# A nanobody against the helical face of a DUF3467 protein

The surface covered by this nanobody consisted of a long helix, a neighbouring turn between two strands, and a loop near the N-terminus. It belonged to a DUF3467 domain-containing protein from Bacteroidota. All structures and binding effects described here were computed, and none was measured.

Target sequence: MRVIDSIPHPRFNIQIYSYNSKYTIKIELGQFEQHYKIGEMDVMGIDEVKAMITTEFLNNCLKRFVEMREDWRKAFEGKNTKTIND

Starting nanobody: EVQLVESGGGLVQAGGSLRLSCAASGFTDDDWDFGWYRQAPGKQRVVVASIIGDVFEEYPDSVKGRFTISRDNAKNTVYLQMNSLKPEDTAVYYCAKEDFLHFDPHHWGQGTQVTVSS

Predicted complex (target, then binder):
């Protein structure tokens, strides 16, 4: 897996990989990551991929990260109360 | 050197309103995630409002519709508007910096007392 670029951002760590004929965009915030994949044949190169990473797209990623954090916190708190699914 | 200072607490009758303020400094403008928490005597500190970037405000059911978190980035201030106050809202209220690295905030204010008389 090869990192081929990154997008500077004050909140997210954003890296772009090229592997197995796909671009993979990794967006990291704290304990959480989101990964998005697109075939290299579906775009006109990395600049088109970067153009897809808009402010609106990243705001939606933030919504997902907030939901992930809440779910992860509930899972962490649940370790002190046995989860019963027998 | 993160600093959080709460103000606006006091005594209010049930059904009344208060607005709490939290002066925040030492943060970057791009990372303004905050929460209001409260702690009643003998109880754990619990969240009552969260504001995350420009995209989320969250509230537990016990205060939803009555409490509103907001912020003014130009003044570096976070607010909690509390309406329809009940005696069970009596607590010390804290503002805190939220982050995505830890389960609990690492930066807290000193707290402000809110007392709701029946």
């Amino acid at each position: 897996m090869r990192v081929i670029d990154s997008i500077p951002h004050p909140r997210f760590n954003i890296q772009i990989y090229s592997y197995n004929s796909k671009y993979t965009i990794k967006i990291e915030l704290g304990q959480f990551e989101q990964h998005y994949k697109i075939g290299e044949m579906d775009v006109m190169g990395i600049d088109e991929v970067k153009a897809m990473i808009t402010t609106e797209f990243l705001n939606n990623c933030l919504k997902r990260f907030v939901e992930m954090r809440e779910d992860w916190r509930k899972a962490f708190e649940g370790k002190n109360t046995k989860t019963i699914n027998d | 050197e993160v600093q959080l200072v709460e103000s606006g607490g006091g005594l209010v009758q049930a059904g009344g309103s208060l607005r709490l303020s939290c002066a925040a400094s030492g943060f970057t403008d791009d990372d303004w995630d905050f929460g209001w928490y409260r702690q009643a005597p003998g109880k754990q500190r619990v969240v009552v409002a969260s504001i995350i970037g420009d995209v989320f405000e969250e509230y537990p059911d016990s205060v939803k519709g009555r409490f509103t978190i907001s912020r003014d980035n130009a003044k570096n201030t976070v607010y909690l508007q509390m309406n329809s106050l009940k005696p069970e809202d009596t607590a010390v209220y804290y503002c805190a910096k939220e982050d995505f690295l830890h389960f609990d905030p690492h930066h807290w204010g000193q707290g402000t007392q809110v007392t709701v008389s029946s």

Numbering runs sequentially along each chain and follows no antibody scheme. Target residues are always identified as such, and all others belong to the binder.

Initially, CDR1 met the target loop at P10 and R11, CDR2 lay along the helix, and CDR3 spanned helix and turn. Each mutant was made from, and compared with, the current lead, meaning the best design so far.

## The CDR loops and their aromatic residues

Mutant 1 combined D30G, D33L and F100Y. D30 had rested on target P10, D33 had formed a salt bridge with target R11, and F100 had nestled among target L29, F32, F65, V66 and R69. Predicted binding was weaker. The complex could not be modelled reliably, so the loss of an acid and the addition of a hydroxyl near nonpolar residues both remained possible causes.

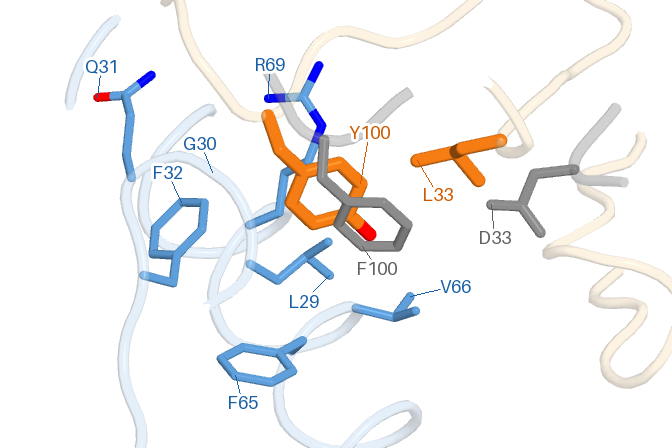
F100Y and D33L with target L29, F32, F65 and R69, showing old side chains in gray, new ones in orange and target residues in blue. In every panel, a dashed line is a polar contact in that particular model; some don't hold up in repeat predictions, and the text doesn't count them.

Mutant 2 carried F56D and F103A. F56 had lain against target L62 and K63, and F103 against target W72, R73 and F76. The pair was predicted to be deleterious. No dependable binding geometry emerged, but removing both rings plausibly sacrificed hydrophobic contact along the helix.

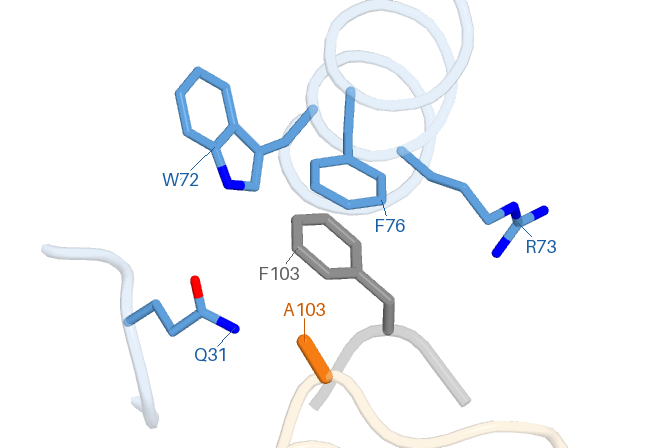
F103A with target W72, R73 and F76.

In mutant 3, F100W enlarged the ring between the target's strands and helix, while L101N replaced a leucine resting on target G30. Together they were predicted to boost binding, and both entered the current lead. W100 kept the phenylalanine's partners and its backbone hydrogen bond to target Q31, whereas N101 only grazed the turn. The larger indole may have filled the pocket better, although its effect was not isolated. Elsewhere, D30, I52 and D99 lost contact with target P10, V66 and R69, respectively.

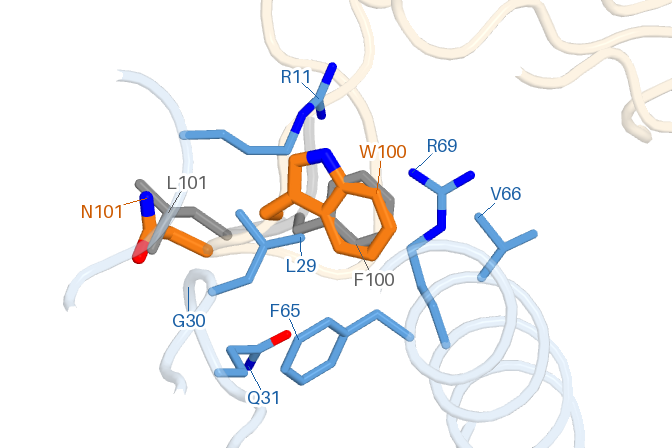
F100W and L101N with target L29, G30, Q31 and F65.

Mutant 4, W32F with D99Y, altered residues that had no lasting target contact in the current lead. It was predicted to be harmful and gave no trustworthy complex. The contacts offered no explanation, though loop shape may have changed.

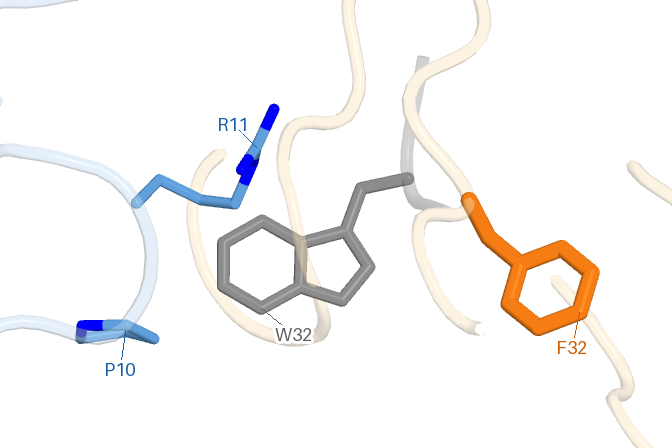
W32F with target P10 and R11.

## The middle of the helix, around target R69

Mutant 5 introduced D29V, E98L and D104G. Of these acids, only E98 had engaged the target, through a salt bridge to its R69. The set was predicted to be beneficial and was carried forward. L98 now packed against target R69, while V29 and G104 made no steady contact. V47 gained contact with target E70, I52 regained target V66, and the D99 backbone again hydrogen-bonded to target R69. Arginine has a hydrocarbon stem beneath its charged tip, which may explain how leucine could replace a charged partner.

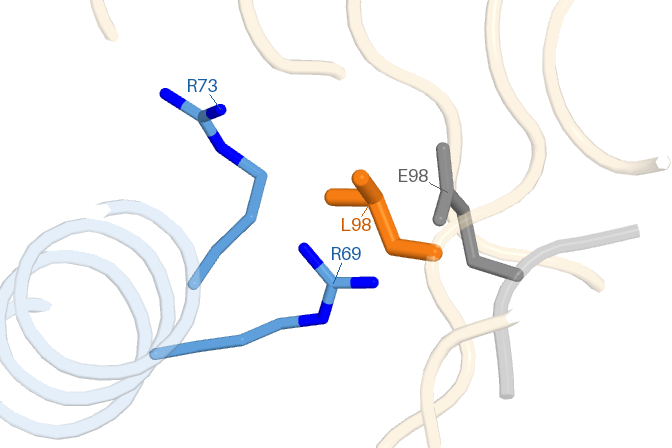
E98L with target R69 and R73.

Mutant 6 paired F34M, at a site without steady target contact, with D99S, where the backbone had bonded to target R69. Predicted binding was much weaker. S99 scarcely reached that arginine, N101 lost a backbone bond to target Q31, and F103 left target R73. One or both original side chains may have held CDR3 in shape.

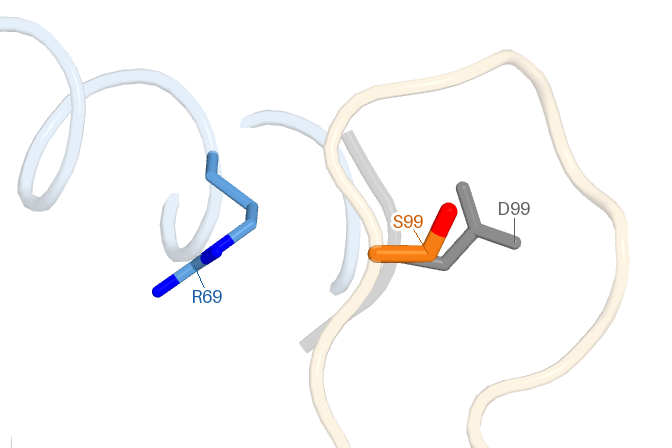
D99S with target R69.

Mutant 7 brought together E58Y, P105Y and H106D. E58 had sat near the like-charged target E67, and the other two had made no stable contact. These mutations were predicted to be helpful, and all three joined the current lead. Y58 lay across target K63, V66 and E67, D106 formed a salt bridge with target R69, and Y105 found no steady partner. Exchanging repulsion for packing and adding an ion pair probably outweighed some lost contacts and the approach of K64 to target K63.

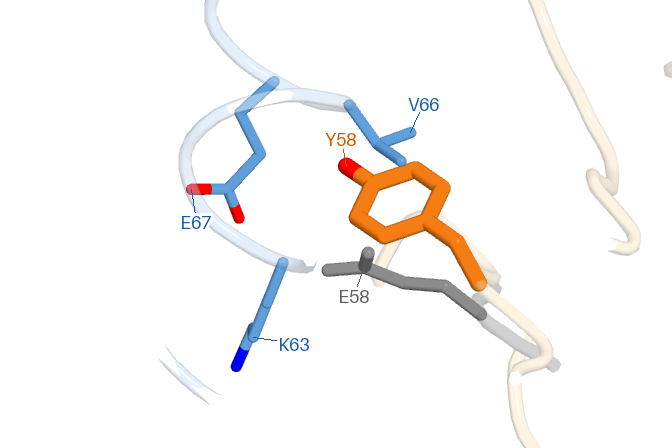
E58Y with target K63, V66 and E67.

## Along the length of the helix

Mutant 8 contained F56S and F103L. F56 had covered target L62 and K63, while F103 had met target R69, W72, R73 and F76. The changes were predicted to diminish binding. L103 retained those partners and added a backbone bond to target Q31, but S56 merely brushed target L62. Lost packing at position 56 was a likely cost, although framework contacts also shifted.

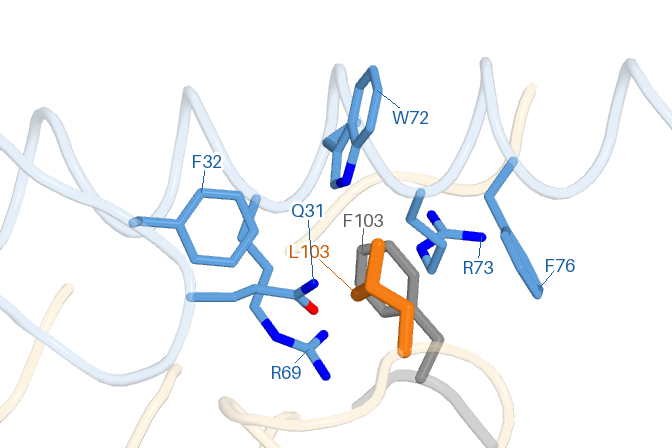
F103L with target R69, W72, R73 and F76.

In mutant 9, L98Y and D106W replaced the packing partner and the salt-bridge partner of target R69, and H102T changed a residue lightly touching target Q31. The combination was predicted to be harmful. Both new rings packed against target R69, Y98 also reached target V66, and T102 stayed peripheral. The added packing apparently did not repay the lost charge pair.

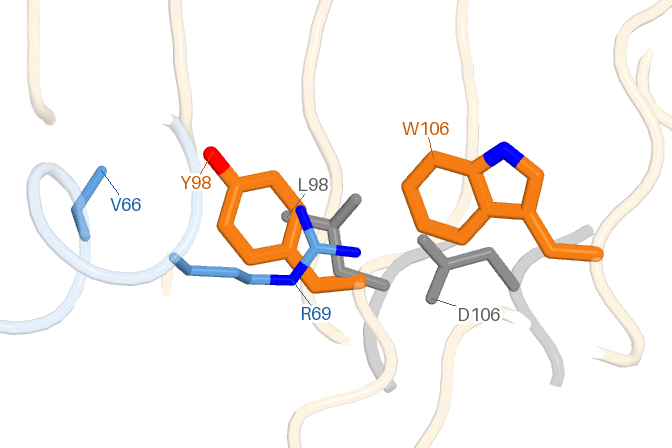
L98Y and D106W with target V66 and R69.

Mutant 10 combined Y58R, N101Q and D106Y. Y58 had covered target K63, V66 and E67, N101 had skimmed the turn, and D106 had paired with target R69. Predicted binding was far weaker. R58 formed a salt bridge with target E67 but also approached target R64. Q101 gained contacts at the turn, while Y106 had none that persisted. Reduced packing, repulsion and the broken bridge to target R69 could all have contributed.

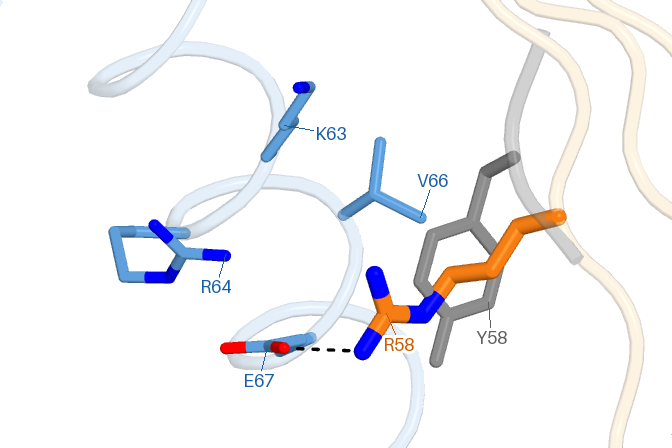
Y58R with target K63, R64, V66 and E67.

## The pocket by the turn and the patch at target W72

Mutant 11 carried S50D, W100Y and N101T. W100 had occupied the pocket, while S50 had only grazed target V66, and N101 the turn. This was predicted to be deleterious. Y100 kept target L29, R69 and the backbone bond to target Q31, but lost target F32, F65 and V66. D50 and T101 remained marginal, so poorer filling of the pocket was a reasonable explanation, alongside reduced packing by Y58.

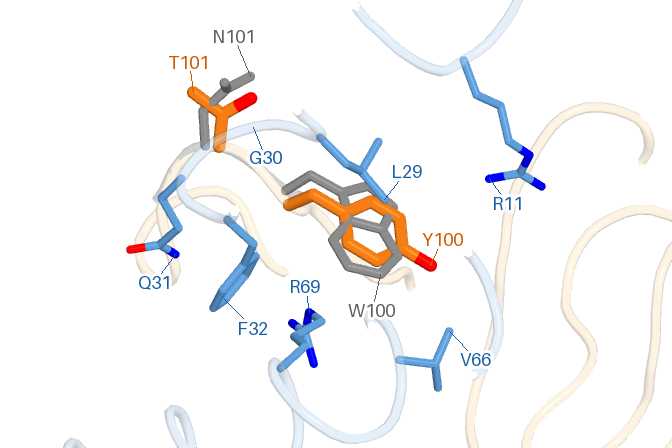
W100Y and N101T with target L29, Q31, F32 and R69.

Mutant 12 made the changes S50R, F56E and F103W. The old residues had lain by target V66, on target L62 and K63, and on the patch around target W72, respectively. They were replaced at a large cost in predicted binding. No reliable complex was obtained, leaving it unclear whether the new charges or the bulkier ring mattered more.

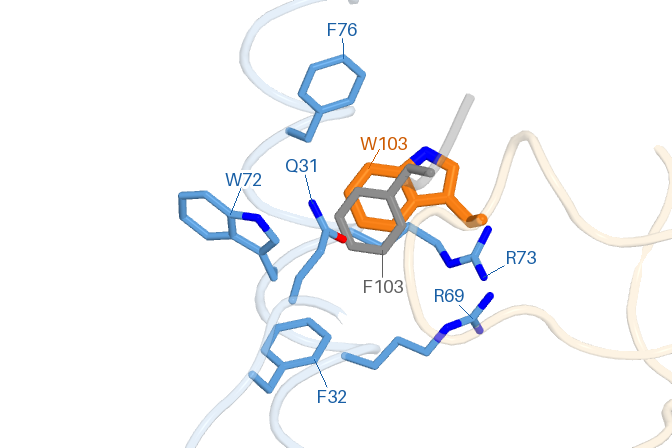
F103W with target R69, W72, R73 and F76.

Mutant 13 rewrote the pocket residue and two neighbours that skimmed the turn, with W100V, N101A and H102S. It was predicted to be strongly deleterious. A101 and S102 both hydrogen-bonded to target Q31, and A101 packed against target L29, yet V100 hardly reached the pocket walls. Gains at the rim seemed unable to replace a large ring inside.

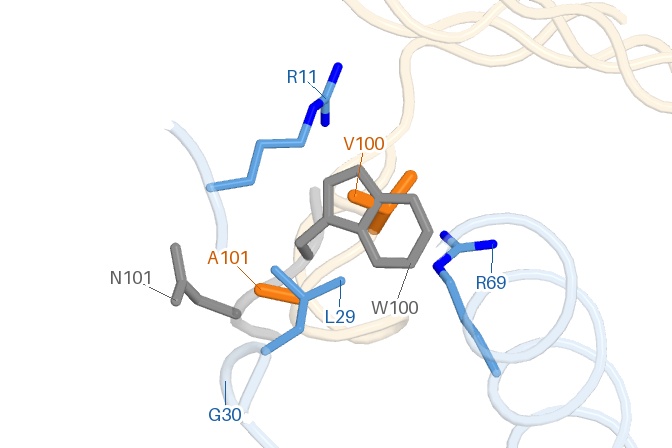
W100V and N101A with target L29, G30 and R69, with the old binder laid onto the new pose.

Mutant 14 joined S50D and G53S, at sites just touching target V66 and R11, to F103H on the patch around target W72. The set was predicted to diminish binding greatly. H103 gained a backbone bond to target Q31 but packed only against target F76. S53 leaned on target R11, and D50 stayed marginal. The smaller, more polar imidazole probably covered the patch poorly, though the other mutations may have shared the blame.

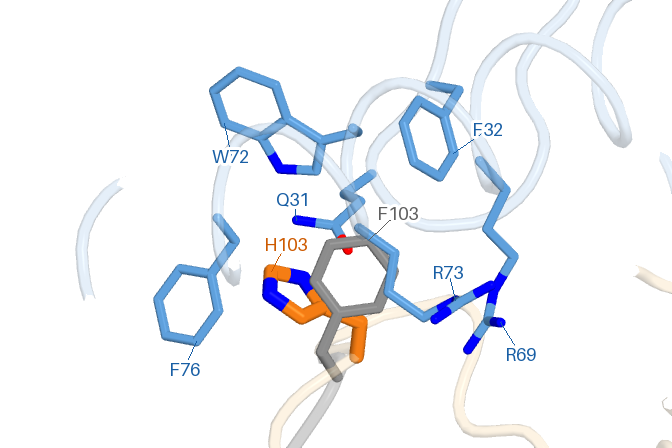
F103H with target Q31, W72, R73 and F76.

In mutant 15, L98D replaced the leucine on target R69, and N101Y enlarged a residue skirting target G30 and Q31. Much weaker binding was predicted. D98 formed a salt bridge with target R69 and Y101 rested on target G30, but Q44, R45 and V47 lost hydrogen bonds to the helix. A salt bridge must repay the cost of stripping water from its charges, and with D106 already present, another acid may have offered little.

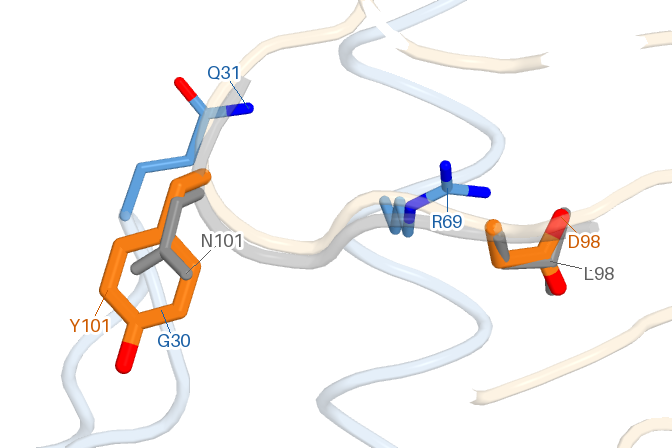
L98D and N101Y with target G30, Q31 and R69.

Mutant 16 used W100F and F103P to alter the rings in the pocket and on the patch around target W72. The pair was predicted to be harmful. F100 lacked tryptophan's contacts with target F65 and V66, and P103 kept target W72, R73 and F76 but lost target R69. Both smaller residues probably buried less surface, and proline may also have reshaped the loop.

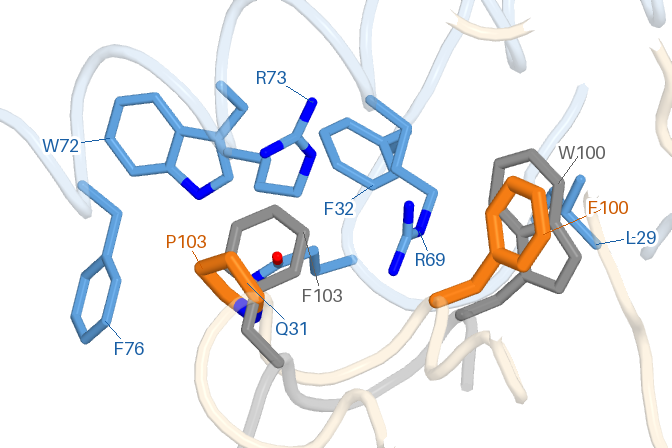
W100F and F103P with target L29, F32, W72 and F76.

Mutant 17 repeated W100F and F103P and added N101D, where asparagine had lightly touched the turn. Predicted binding was again weaker than for the current lead. D101 made a backbone bond to target Q31, as N101 had in the previous mutant, and the same packing was missing. The acid evidently did not compensate.

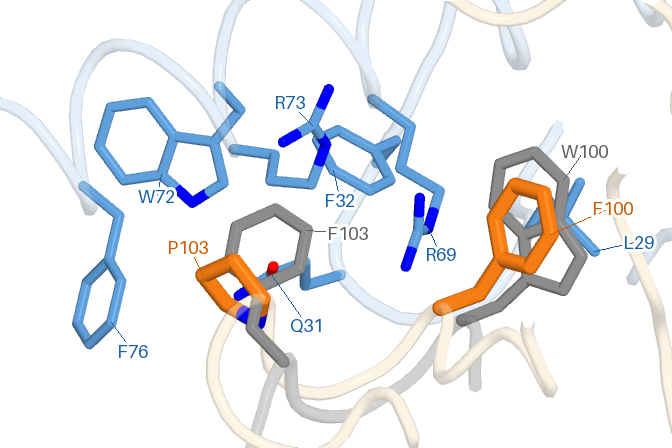
W100F and F103P with target Q31, F32, R69 and W72.

Mutant 18 combined S50E, W100N and F103H, changing the serine near target V66 and the rings in the pocket and on the patch. It was predicted to be very harmful. The binder could not be placed with confidence, but polar replacements would be expected to suit these largely nonpolar sites poorly.

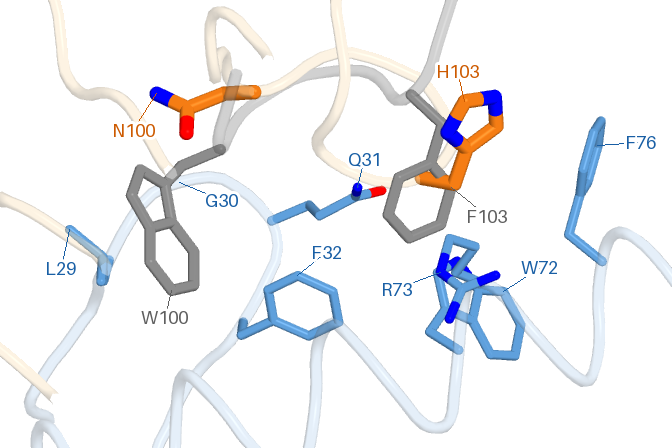
W100N and F103H with target L29, F32, W72 and F76.

## The CDR2 edge

Mutant 19 paired G53L with Y58L. G53 had just reached target R11, and Y58 had spanned target K63, V66 and E67. The mutations were predicted to diminish binding sharply. L53 packed against target R11, L58 lost target E67, and Q44 let go of target K74. Leucine may have covered the helix less well than tyrosine, or replacing glycine may have strained CDR2.

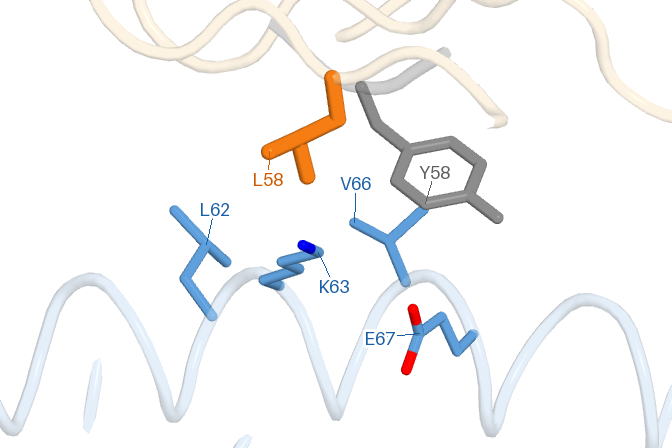
Y58L with target L62, K63, V66 and E67.

## The interface as a whole

The best design was mutant 7, which had accumulated D29V, E58Y, E98L, F100W, L101N, D104G, P105Y and H106D. Its predicted binding was far stronger than that of the starting nanobody, and its interface was modelled with moderate confidence.

Final sequence: EVQLVESGGGLVQAGGSLRLSCAASGFTVDDWDFGWYRQAPGKQRVVVASIIGDVFEYYPDSVKGRFTISRDNAKNTVYLQMNSLKPEDTAVYYCAKLDWNHFGYDHWGQGTQVTVSS

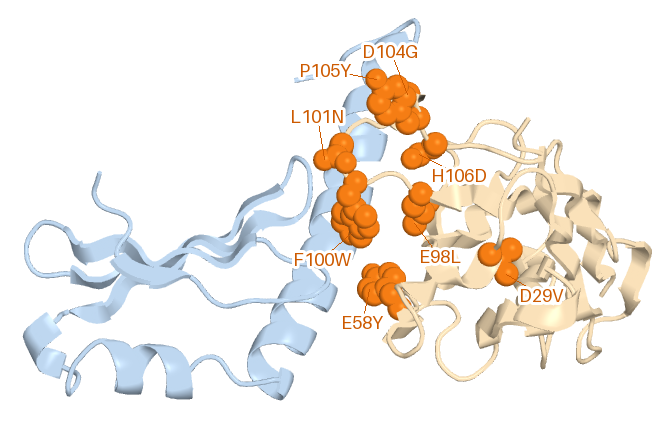
The final complex, with the target in pale blue, the binder in pale orange and side chains that differ from the start as orange spheres.

The predictions favored large nonpolar side chains on the helix and in the adjoining pocket: tryptophan at 100, phenylalanine at 103 against target W72 and F76, and I52, F56 and Y58 over target L62 to E67. Target R69 was best served by a combination of leucine packing at 98, a backbone bond from D99 and an acid at 106. D33 paired with target R11, while framework residues Y37, Q44, R45 and V47 met target E70, R73 and K74.

The predictions disfavored mutants with smaller or more polar residues at 56, 100 or 103, charges at 50, or replacements for D99 or D106, and extra contacts at the turn did not rescue such losses. Because the mutations always came in groups, these preferences remained inferences, but together they favored keeping the aromatic contacts intact and surrounding target R69 with both packing and a complementary charge.